The binder covers a mostly helical surface on a DUF982 domain-containing protein from Phyllobacterium zundukense, where exposed hydrophobic side chains lie between acidic and basic ones. It is a nanobody, making contact mainly through its CDR2 and CDR3 loops.

Target sequence: MRNRPFPYVTIMTERVGRMHNVSSVEEAAEWLVMYWPRKHGEKLEAARRACLDCLEGTVTCTAARDAFIDAAKEADIYIRQQKV

Starting binder: QVQLQESGGGLVQAGGSLRLSCAASGRTSSGFVVGWFRQAPGKEREFVAAIVWLGGSTKYVDSVKGRFTISRDNSKNTVYLEMNSLKPEDTAVYYCGAGSLISLTIYSASSYKYWGQGTQVTVSS

A model of the two together, with the target as the first chain:
């Protein structure tokens, strides 16, 4: 019920060349707040808003995922996304 | 909107343990982060640990890693800080704070909007 899954998005992590597949809005929100490599960014802020709005039911998981991808590209950690 | 109340502080000898509680009431959401901060006399509030309410991810300041554990009990709307191997340097007033993921900087006390009253922890040598 709480889990808002989406097709995975692969990002590079600061743990030395590791990659991680992010596959839910909850996980994306946690990464944006707890593990993000930049403190600031227009896309970062938009992604935090989109994730929160999705968790509150006012935007889709797809909208939150798209915002997360934009934030990952802004932070230069985007690798790939799941083909659908 | 969100009301926080700390408890569990006290006087303990070095090497001892305490468990702090932060009871939340009012409106809480899956986007909230709860953090523990501490403030010694003459110093600013410093970050200790934080937990994301829904997902349970945690972060700790390096000086408490391995000694302190933050956790939560969703059924009681309560966040805990289990403090082990306490040192005199841990002496402070401990505060729990809550913030929305929108404007939060995890390590910065000024980004948390809701605060409890604080609970004193004193570690004697």
């Amino acid at each position: 019920m709480r889990n808002r899954p989406f097709p995975y998005v692969t990002i590079m992590t600061e743990r030395v060349g590791r990659m991680h597949n992010v596959s839910s809005v909850e996980e994306a929100a946690e990464w944006l707040v707890m593990y993000w490599p930049r403190k600031h960014g227009e896309k970062l802020e938009a992604a935090r808003r989109a994730c929160l709005d999705c968790l509150e039911g006012t935007v889709t998981c797809t909208a939150a995922r798209d915002a997360f991808i934009d934030a990952a590209k802004e932070a230069d950690i985007y690798i790939r996304q799941q083909k659908v | 909107q969100v009301q926080l109340q700390e408890s569990g502080g006290g006087l303990v000898q070095a090497g001892g343990s305490l468990r702090l509680s932060c009871a939340a009431s009012g409106r809480t959401s899956s986007g909230f982060v709860v953090g523990w901060f501490r403030q010694a006399p003459g110093k600013e509030r410093e970050f200790v640990a934080a937990i994301v309410w829904l997902g349970g991810s945690t972060k700790y300041v390096d000086s408490v890693k391995g000694r302190f554990t933050i956790s939560r009990d969703n059924s009681k709307n309560t966040v805990y800080l289990e403090m082990n191997s306490l040192k005199p340097e841990d002496t402070a007033v401990y505060y729990c704070g809550a913030g929305s993921l929108i404007s939060l900087t995890i390590y910065s006390a000024s980004s948390y909007k809701y605060w409890g009253q604080g609970t004193q922890v004193t570690v004697s040598s």

Numbering runs sequentially along each chain, not by an antibody scheme. All structures and changes in binding are computed predictions, unconfirmed by measurement. Each candidate is built from and compared with the reference, the best design so far.

## Candidate 1

Problem: The binder's Gly55 hydrogen-bonds through its backbone to target Glu30, and its Ser100 grazes target Leu52. How would swapping glycine 55 to aspartate and serine 100 to arginine change engagement?

Solution: Predicted engagement weakens sharply, with no reliable pose. Target Glu30 may repel the aspartate, though the arginine could also contribute.

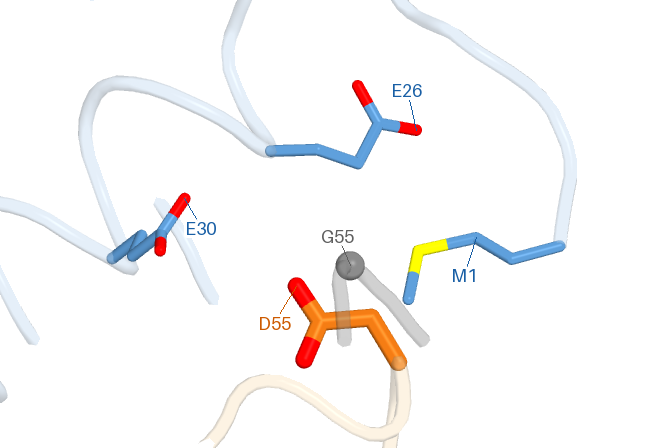
Glycine 55 to aspartate near target Met1, Glu26 and Glu30, with the old side chain gray, the new one orange and target residues blue. Dashes in these pictures mark polar contacts in a single prediction; the text goes by what most predictions agree on, which may be fewer bonds.

## Candidate 2

Problem: Binder Lys59 lies against target Met34 and hydrogen-bonds to its backbone, while the backbones of binder Gly55 and Leu104 bond to target Glu30 and Arg48, respectively. Would you expect glycine 55 to serine, lysine 59 to valine and leucine 104 to tyrosine to destabilise the complex?

Solution: Yes, it is predicted to be less stable, and its geometry is uncertain. Valine cannot make lysine's side-chain hydrogen bond, but the three effects are inseparable.

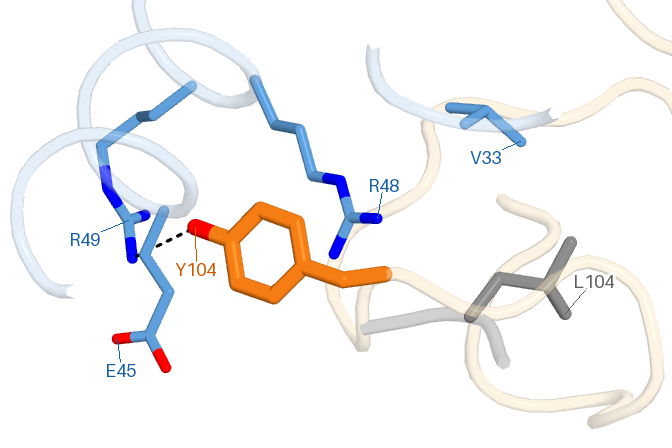
Leucine 104 to tyrosine near target Val33, Glu45, Arg48 and Arg49.

## Candidate 3

Problem: Ile102 in CDR3 rests against target Arg48, Arg49 and Leu52. After swapping isoleucine 102 to leucine, does the binder hold on as well?

Solution: Yes, about as well in the model, so the reference stays. Leucine keeps those partners, and binder Phe32 gains contact with target Leu55. Either isomer seems to suit the target's leucine and the hydrocarbon stems of its arginines.

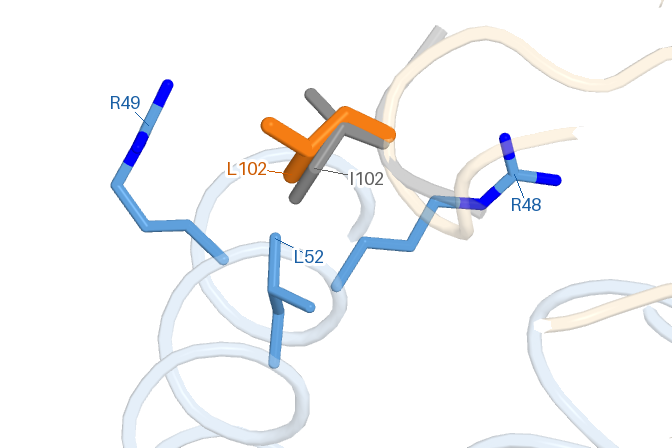
Isoleucine 102 to leucine near target Arg48, Arg49 and Leu52.

## Candidate 4

Problem: Binder Leu54 touches target Arg2 and Glu26, and binder Leu104 makes its backbone bond to target Arg48. Do leucine 54 to aspartate and leucine 104 to glutamine leave the target bound more firmly?

Solution: No, far less firmly by prediction, and no convincing pose emerges. Losing two hydrophobic side chains and placing an acid near target Glu26 are both plausible costs.

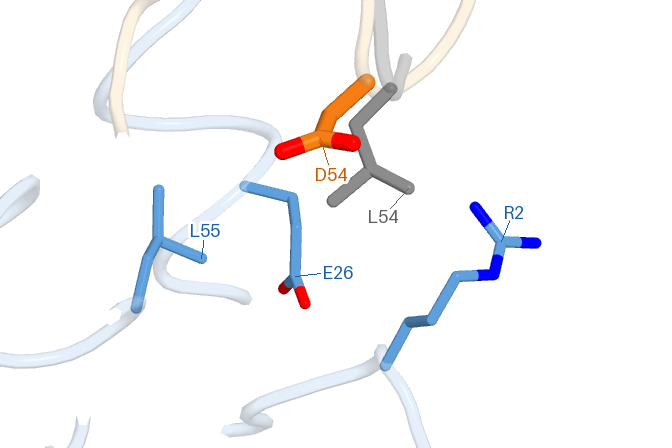
Leucine 54 to aspartate, laid onto the reference pose, near target Arg2, Glu26 and Leu55.

## Candidate 5

Problem: Binder Val52 and Ser57 both contact target Glu30 and Met34, the serine hydrogen-bonding to Glu30. Binder Leu54 meets target Arg2 and Glu26. True or false: valine 52 to tyrosine, leucine 54 to valine and serine 57 to lysine together loosen binding.

Solution: True; computed binding is much weaker, without a dependable pose. Two larger side chains may crowd target Glu30 and Met34, outweighing any attraction to the lysine.

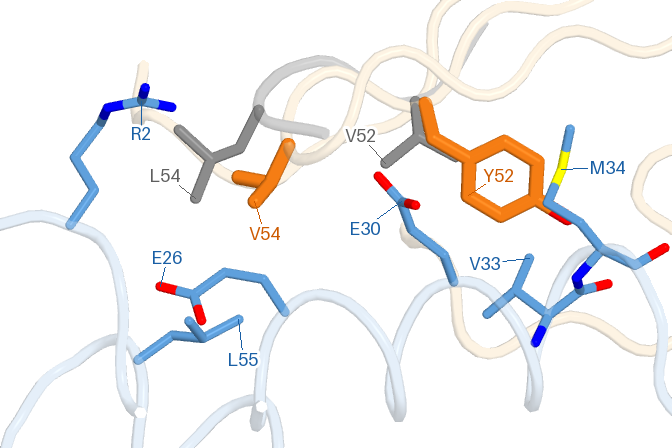
Leucine 54 to valine and valine 52 to tyrosine, laid onto the reference pose, near target Glu26, Glu30 and Met34.

## Candidate 6

Problem: Binder Ser30 brushes target Leu55, while binder Gly55 and Gly56 offer backbone hydrogen bonds to target Glu30. Would binding be better or worse after serine 30 to tryptophan, glycine 55 to serine and glycine 56 to aspartate?

Solution: Worse, the prediction suggests, and the pose is unresolved. The swaps may reshape the turn around target Glu30, although none is isolated.

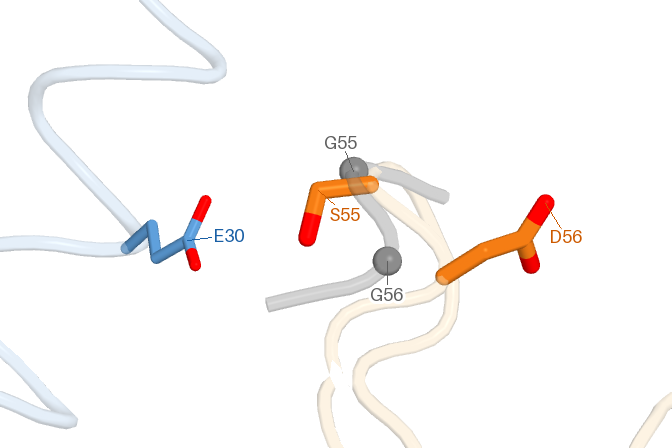
Glycine 55 to serine and glycine 56 to aspartate near target Glu30.

## Candidate 7

Problem: Binder Gly55 holds target Glu30 by its backbone alone. How would glycine 55 to leucine change engagement?

Solution: Predicted engagement is essentially unchanged, and the swap is not kept. Leucine preserves the bond and lies along target Glu26, Glu27 and Glu30, while binder Leu101 gains a backbone bond to target Arg48. There is evidently room here, though the contacts do not explain the lack of benefit.

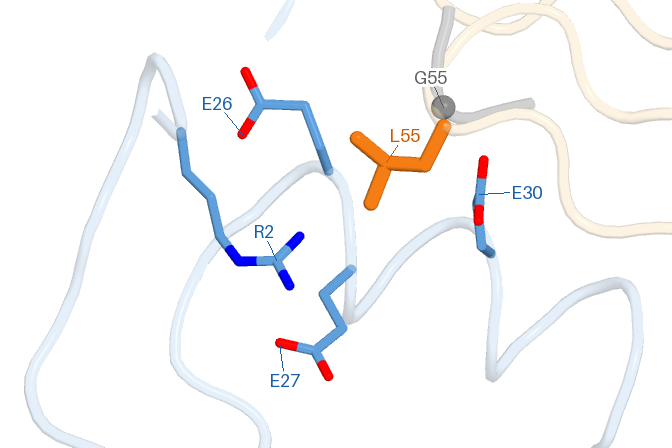
Glycine 55 to leucine near target Arg2, Glu26, Glu27 and Glu30.

## Candidate 8

Problem: Binder Leu101 nestles against target Val33 and Arg48, and binder Gly55 bonds to target Glu30. Would you expect glycine 55 to aspartate and leucine 101 to tyrosine to destabilise the complex?

Solution: Yes, severely in the model, leaving no trustworthy pose. Tyrosine may be too bulky, but the aspartate, shared with candidate 1, could suffice.

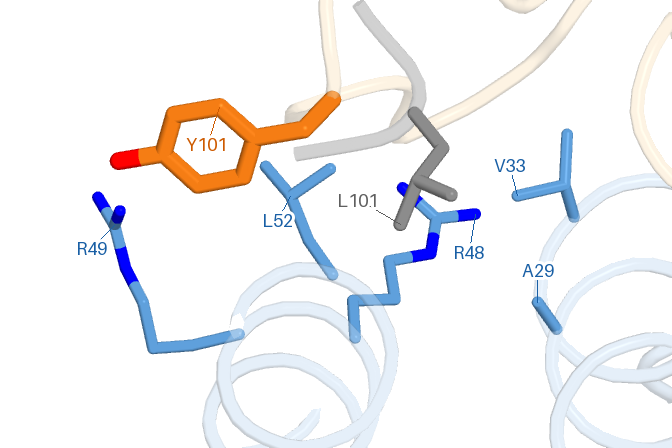
Leucine 101 to tyrosine, laid onto the reference pose, near target Val33, Arg48 and Leu52.

## Candidate 9

Problem: Binder Lys59 reaches across target Met34 to hydrogen-bond with its backbone. With lysine 59 to aspartate, does the binder hold on as well?

Solution: No, it is predicted to hold less well, with uncertain placement. Like the earlier valine, aspartate is short and probably cannot match lysine's reach along the target.

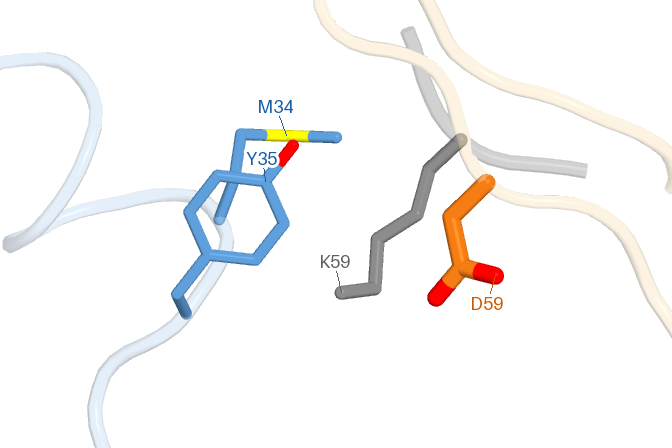
Lysine 59 to aspartate near target Met34 and Tyr35.

## Candidate 10

Problem: Binder Leu54 leans on target Arg2 and Glu26. Does leucine 54 to proline leave the target bound more firmly?

Solution: No, less firmly by computation, and no pose is well supported. Proline shortens the side chain and constrains the backbone, so either packing or loop shape may suffer.

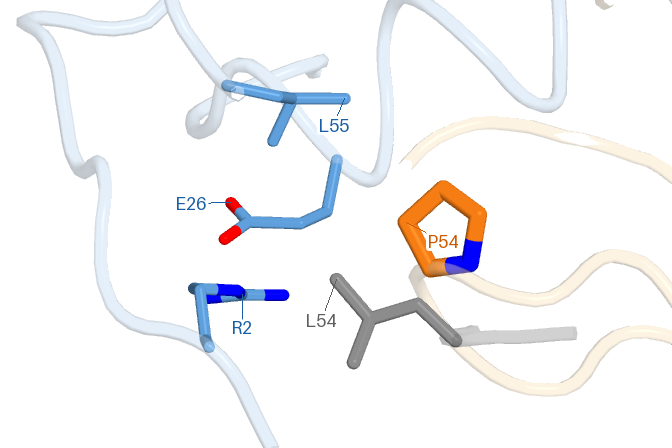
Leucine 54 to proline near target Arg2, Glu26 and Leu55.

## Candidate 11

Problem: Binder Gly55 and Ser57 bond to target Glu30, Ser57 also touches target Met34, and binder Leu101 contacts target Val33 and Arg48. True or false: glycine 55 to asparagine, serine 57 to tyrosine and leucine 101 to histidine loosen binding.

Solution: True; predicted binding falls steeply, with no credible pose. Both loops change, so crowding at target Glu30 and added polarity beside target Val33 are both possible causes.

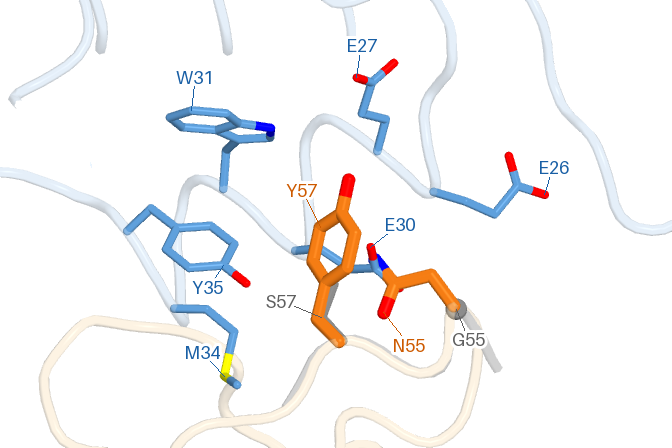
Serine 57 to tyrosine and glycine 55 to asparagine, laid onto the reference pose, near target Glu30, Met34 and Tyr35.

## Candidate 12

Problem: Ser103 in CDR3 has no lasting target contact. Would binding be better or worse after serine 103 to glycine?

Solution: Better, by prediction, and this becomes the reference. Glycine only skims target Arg48, but binder Leu101 trades contact with target Val33 for a backbone bond to Arg48. Binder Phe32 now touches target Glu30, and binder Ser57 adds a backbone bond to it. Glycine's flexibility may let the binder settle more comfortably.

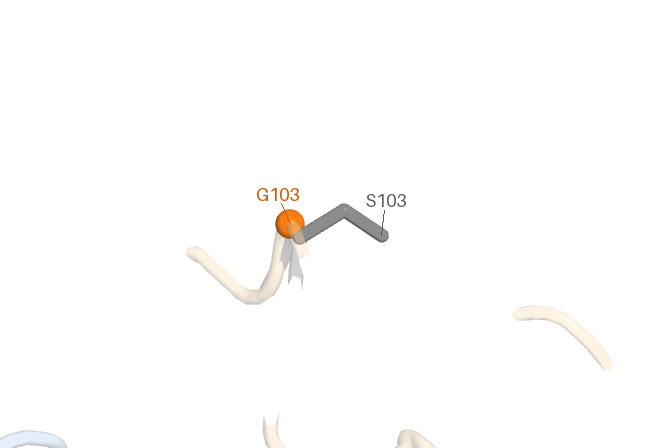
Serine 103 to glycine, with no target residue close enough to draw.

## Candidate 13

Problem: Binder Val52 sits against target Glu30 and Met34, while binder Gly55 now only grazes target Arg2 and Glu30. How would valine 52 to threonine and glycine 55 to leucine change engagement?

Solution: Predicted engagement strengthens, and both swaps join the reference. Threonine keeps valine's contacts and hydrogen-bonds to target Glu30. The new leucine covers target Glu26, Glu27 and Glu30, with a backbone bond to the last.

Binder Leu54 gains contact with target Leu55, binder Leu101 exchanges its bond to target Arg48 for packing, and binder Lys59 loses its bond to target Met34. Threonine's hydroxyl is an appealing explanation, but the leucine was neutral only in an earlier background, so either may contribute.

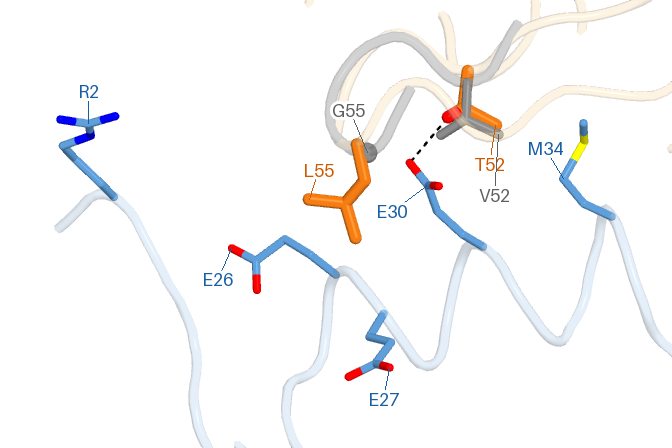
Glycine 55 to leucine and valine 52 to threonine near target Glu26, Glu27, Glu30 and Met34.

## Candidate 14

Problem: Binder Leu55 lies along target Glu26, Glu27 and Glu30, with a backbone bond to Glu30. Would you expect leucine 55 to aspartate to destabilise the complex?

Solution: Yes, the predicted loss is large, and the pose becomes unreliable. Since glycine and leucine both work here, repulsion by the three glutamates is the likely cause, consistent with candidates 1 and 8.

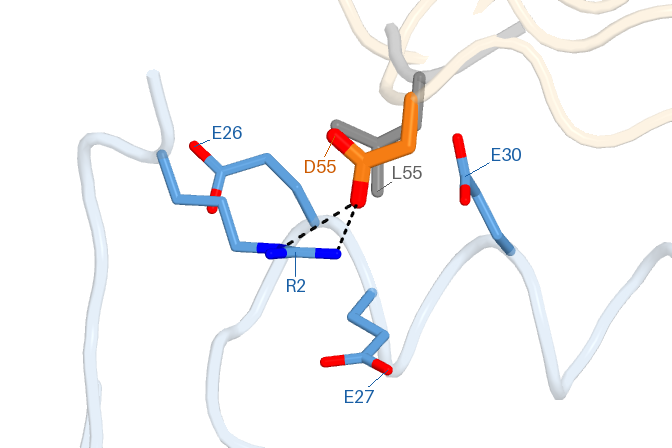
Leucine 55 to aspartate near target Arg2, Glu26, Glu27 and Glu30.

## Candidate 15

Problem: Binder Phe32 covers target Ala29, Glu30 and Val33. Binder Leu101 now fits among target Ala29, Val33, Arg48, Cys51 and Leu52. After phenylalanine 32 to leucine and leucine 101 to aspartate, does the binder hold on as well?

Solution: No, the modelled hold is far weaker, with no settled pose. Burying charge in a mostly hydrophobic pocket is probably costly despite target Arg48, and losing the ring may add to it.

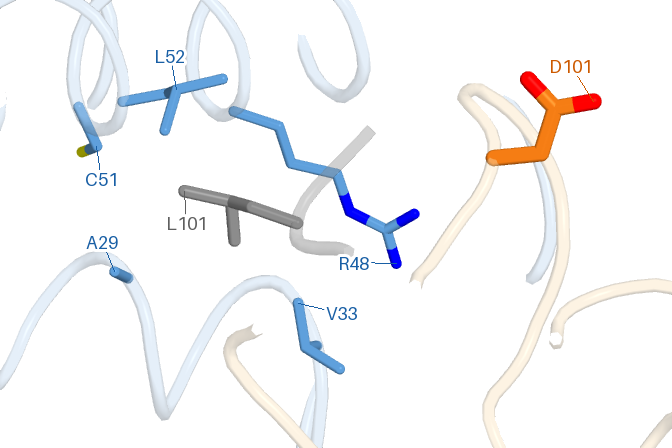
Leucine 101 to aspartate, laid onto the reference pose, near target Ala29, Val33, Arg48, Cys51 and Leu52.

## Candidate 16

Problem: Binder Ser100 and Thr105 lack steady target contacts, while binder Ile102 meets target Arg48, Arg49 and Leu52. Do serine 100 to glycine, isoleucine 102 to leucine and threonine 105 to aspartate leave the target bound more firmly?

Solution: Yes, more firmly by prediction, and all three carry forward. Aspartate forms a salt bridge with target Lys39, leucine keeps isoleucine's partners, and glycine makes no persistent contact. Binder Leu54 also reaches target Met1. The charge pair plausibly helps, though no candidate isolates it.

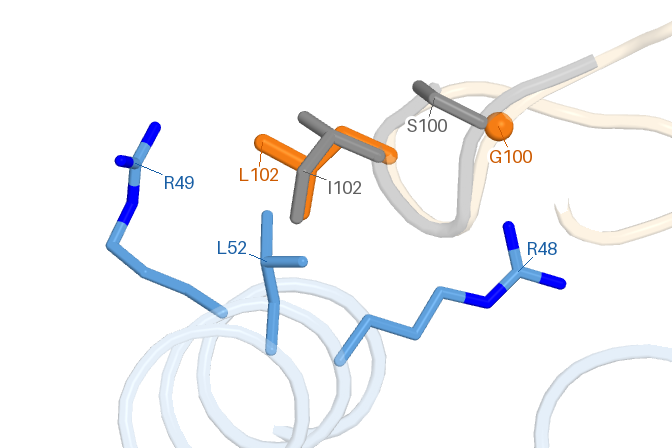
Isoleucine 102 to leucine and serine 100 to glycine near target Arg48, Arg49 and Leu52.

## Candidate 17

Problem: Binder Thr52 bonds to target Glu30 and touches target Met34. Binder Leu54 contacts target Met1, Glu26 and Leu55, and binder Gly103 skims target Glu45 and Arg48. True or false: threonine 52 to tyrosine, leucine 54 to methionine and glycine 103 to asparagine loosen binding.

Solution: True; computed binding is much weaker, and no clear pose remains. As in candidate 5, tyrosine may overfill its space, but the other swaps could also matter.

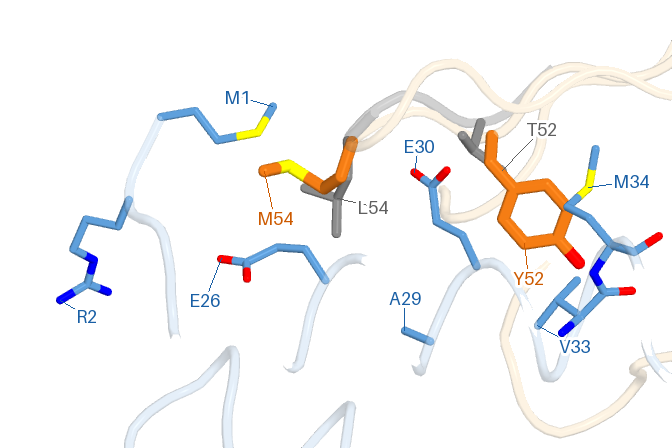
Leucine 54 to methionine and threonine 52 to tyrosine, laid onto the reference pose, near target Glu26, Glu30 and Met34.

## What the target wants

Candidate 16 is the best design, with a confidently modelled interface and far better predicted binding than the start.

Final binder: QVQLQESGGGLVQAGGSLRLSCAASGRTSSGFVVGWFRQAPGKEREFVAAITWLLGSTKYVDSVKGRFTISRDNSKNTVYLEMNSLKPEDTAVYYCGAGGLLGLDIYSASSYKYWGQGTQVTVSS

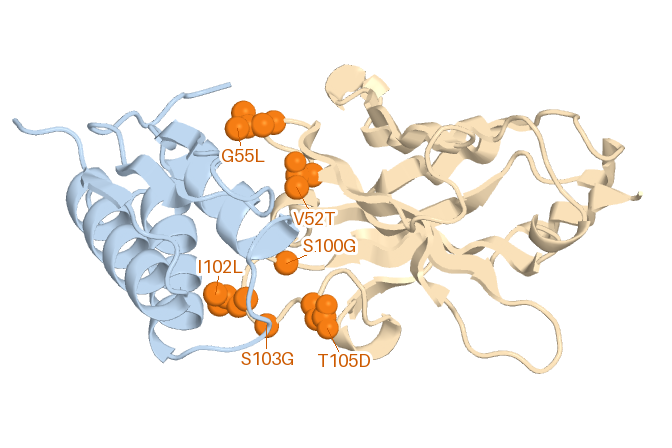
The final complex, target pale blue and binder pale orange, with side chains that differ from the start as orange spheres.

The predictions favor hydrogen bonds around target Glu30, supplied by small hydroxyl side chains at binder positions 52 and 57 and the backbone at 55 and 57. Binder Thr58 and Lys59 extend this edge to target Tyr35.

They also favor hydrophobic cover: binder Phe32 and Ile106 over target Val33, Leu101 in the neighbouring pocket, leucine or isoleucine at 102 against target Leu52, and leucine at 54. In CDR3, they favor glycine at 103, a backbone bond from 104 to target Arg48, and probably an acid at 105 facing target Lys39.

The clearest swaps to avoid are aspartate at binder position 55 or 59 and proline at 54. Bulky residues at 52 or 57 and polar or aromatic ones at 101 also look unfavorable, though these appear only alongside other swaps.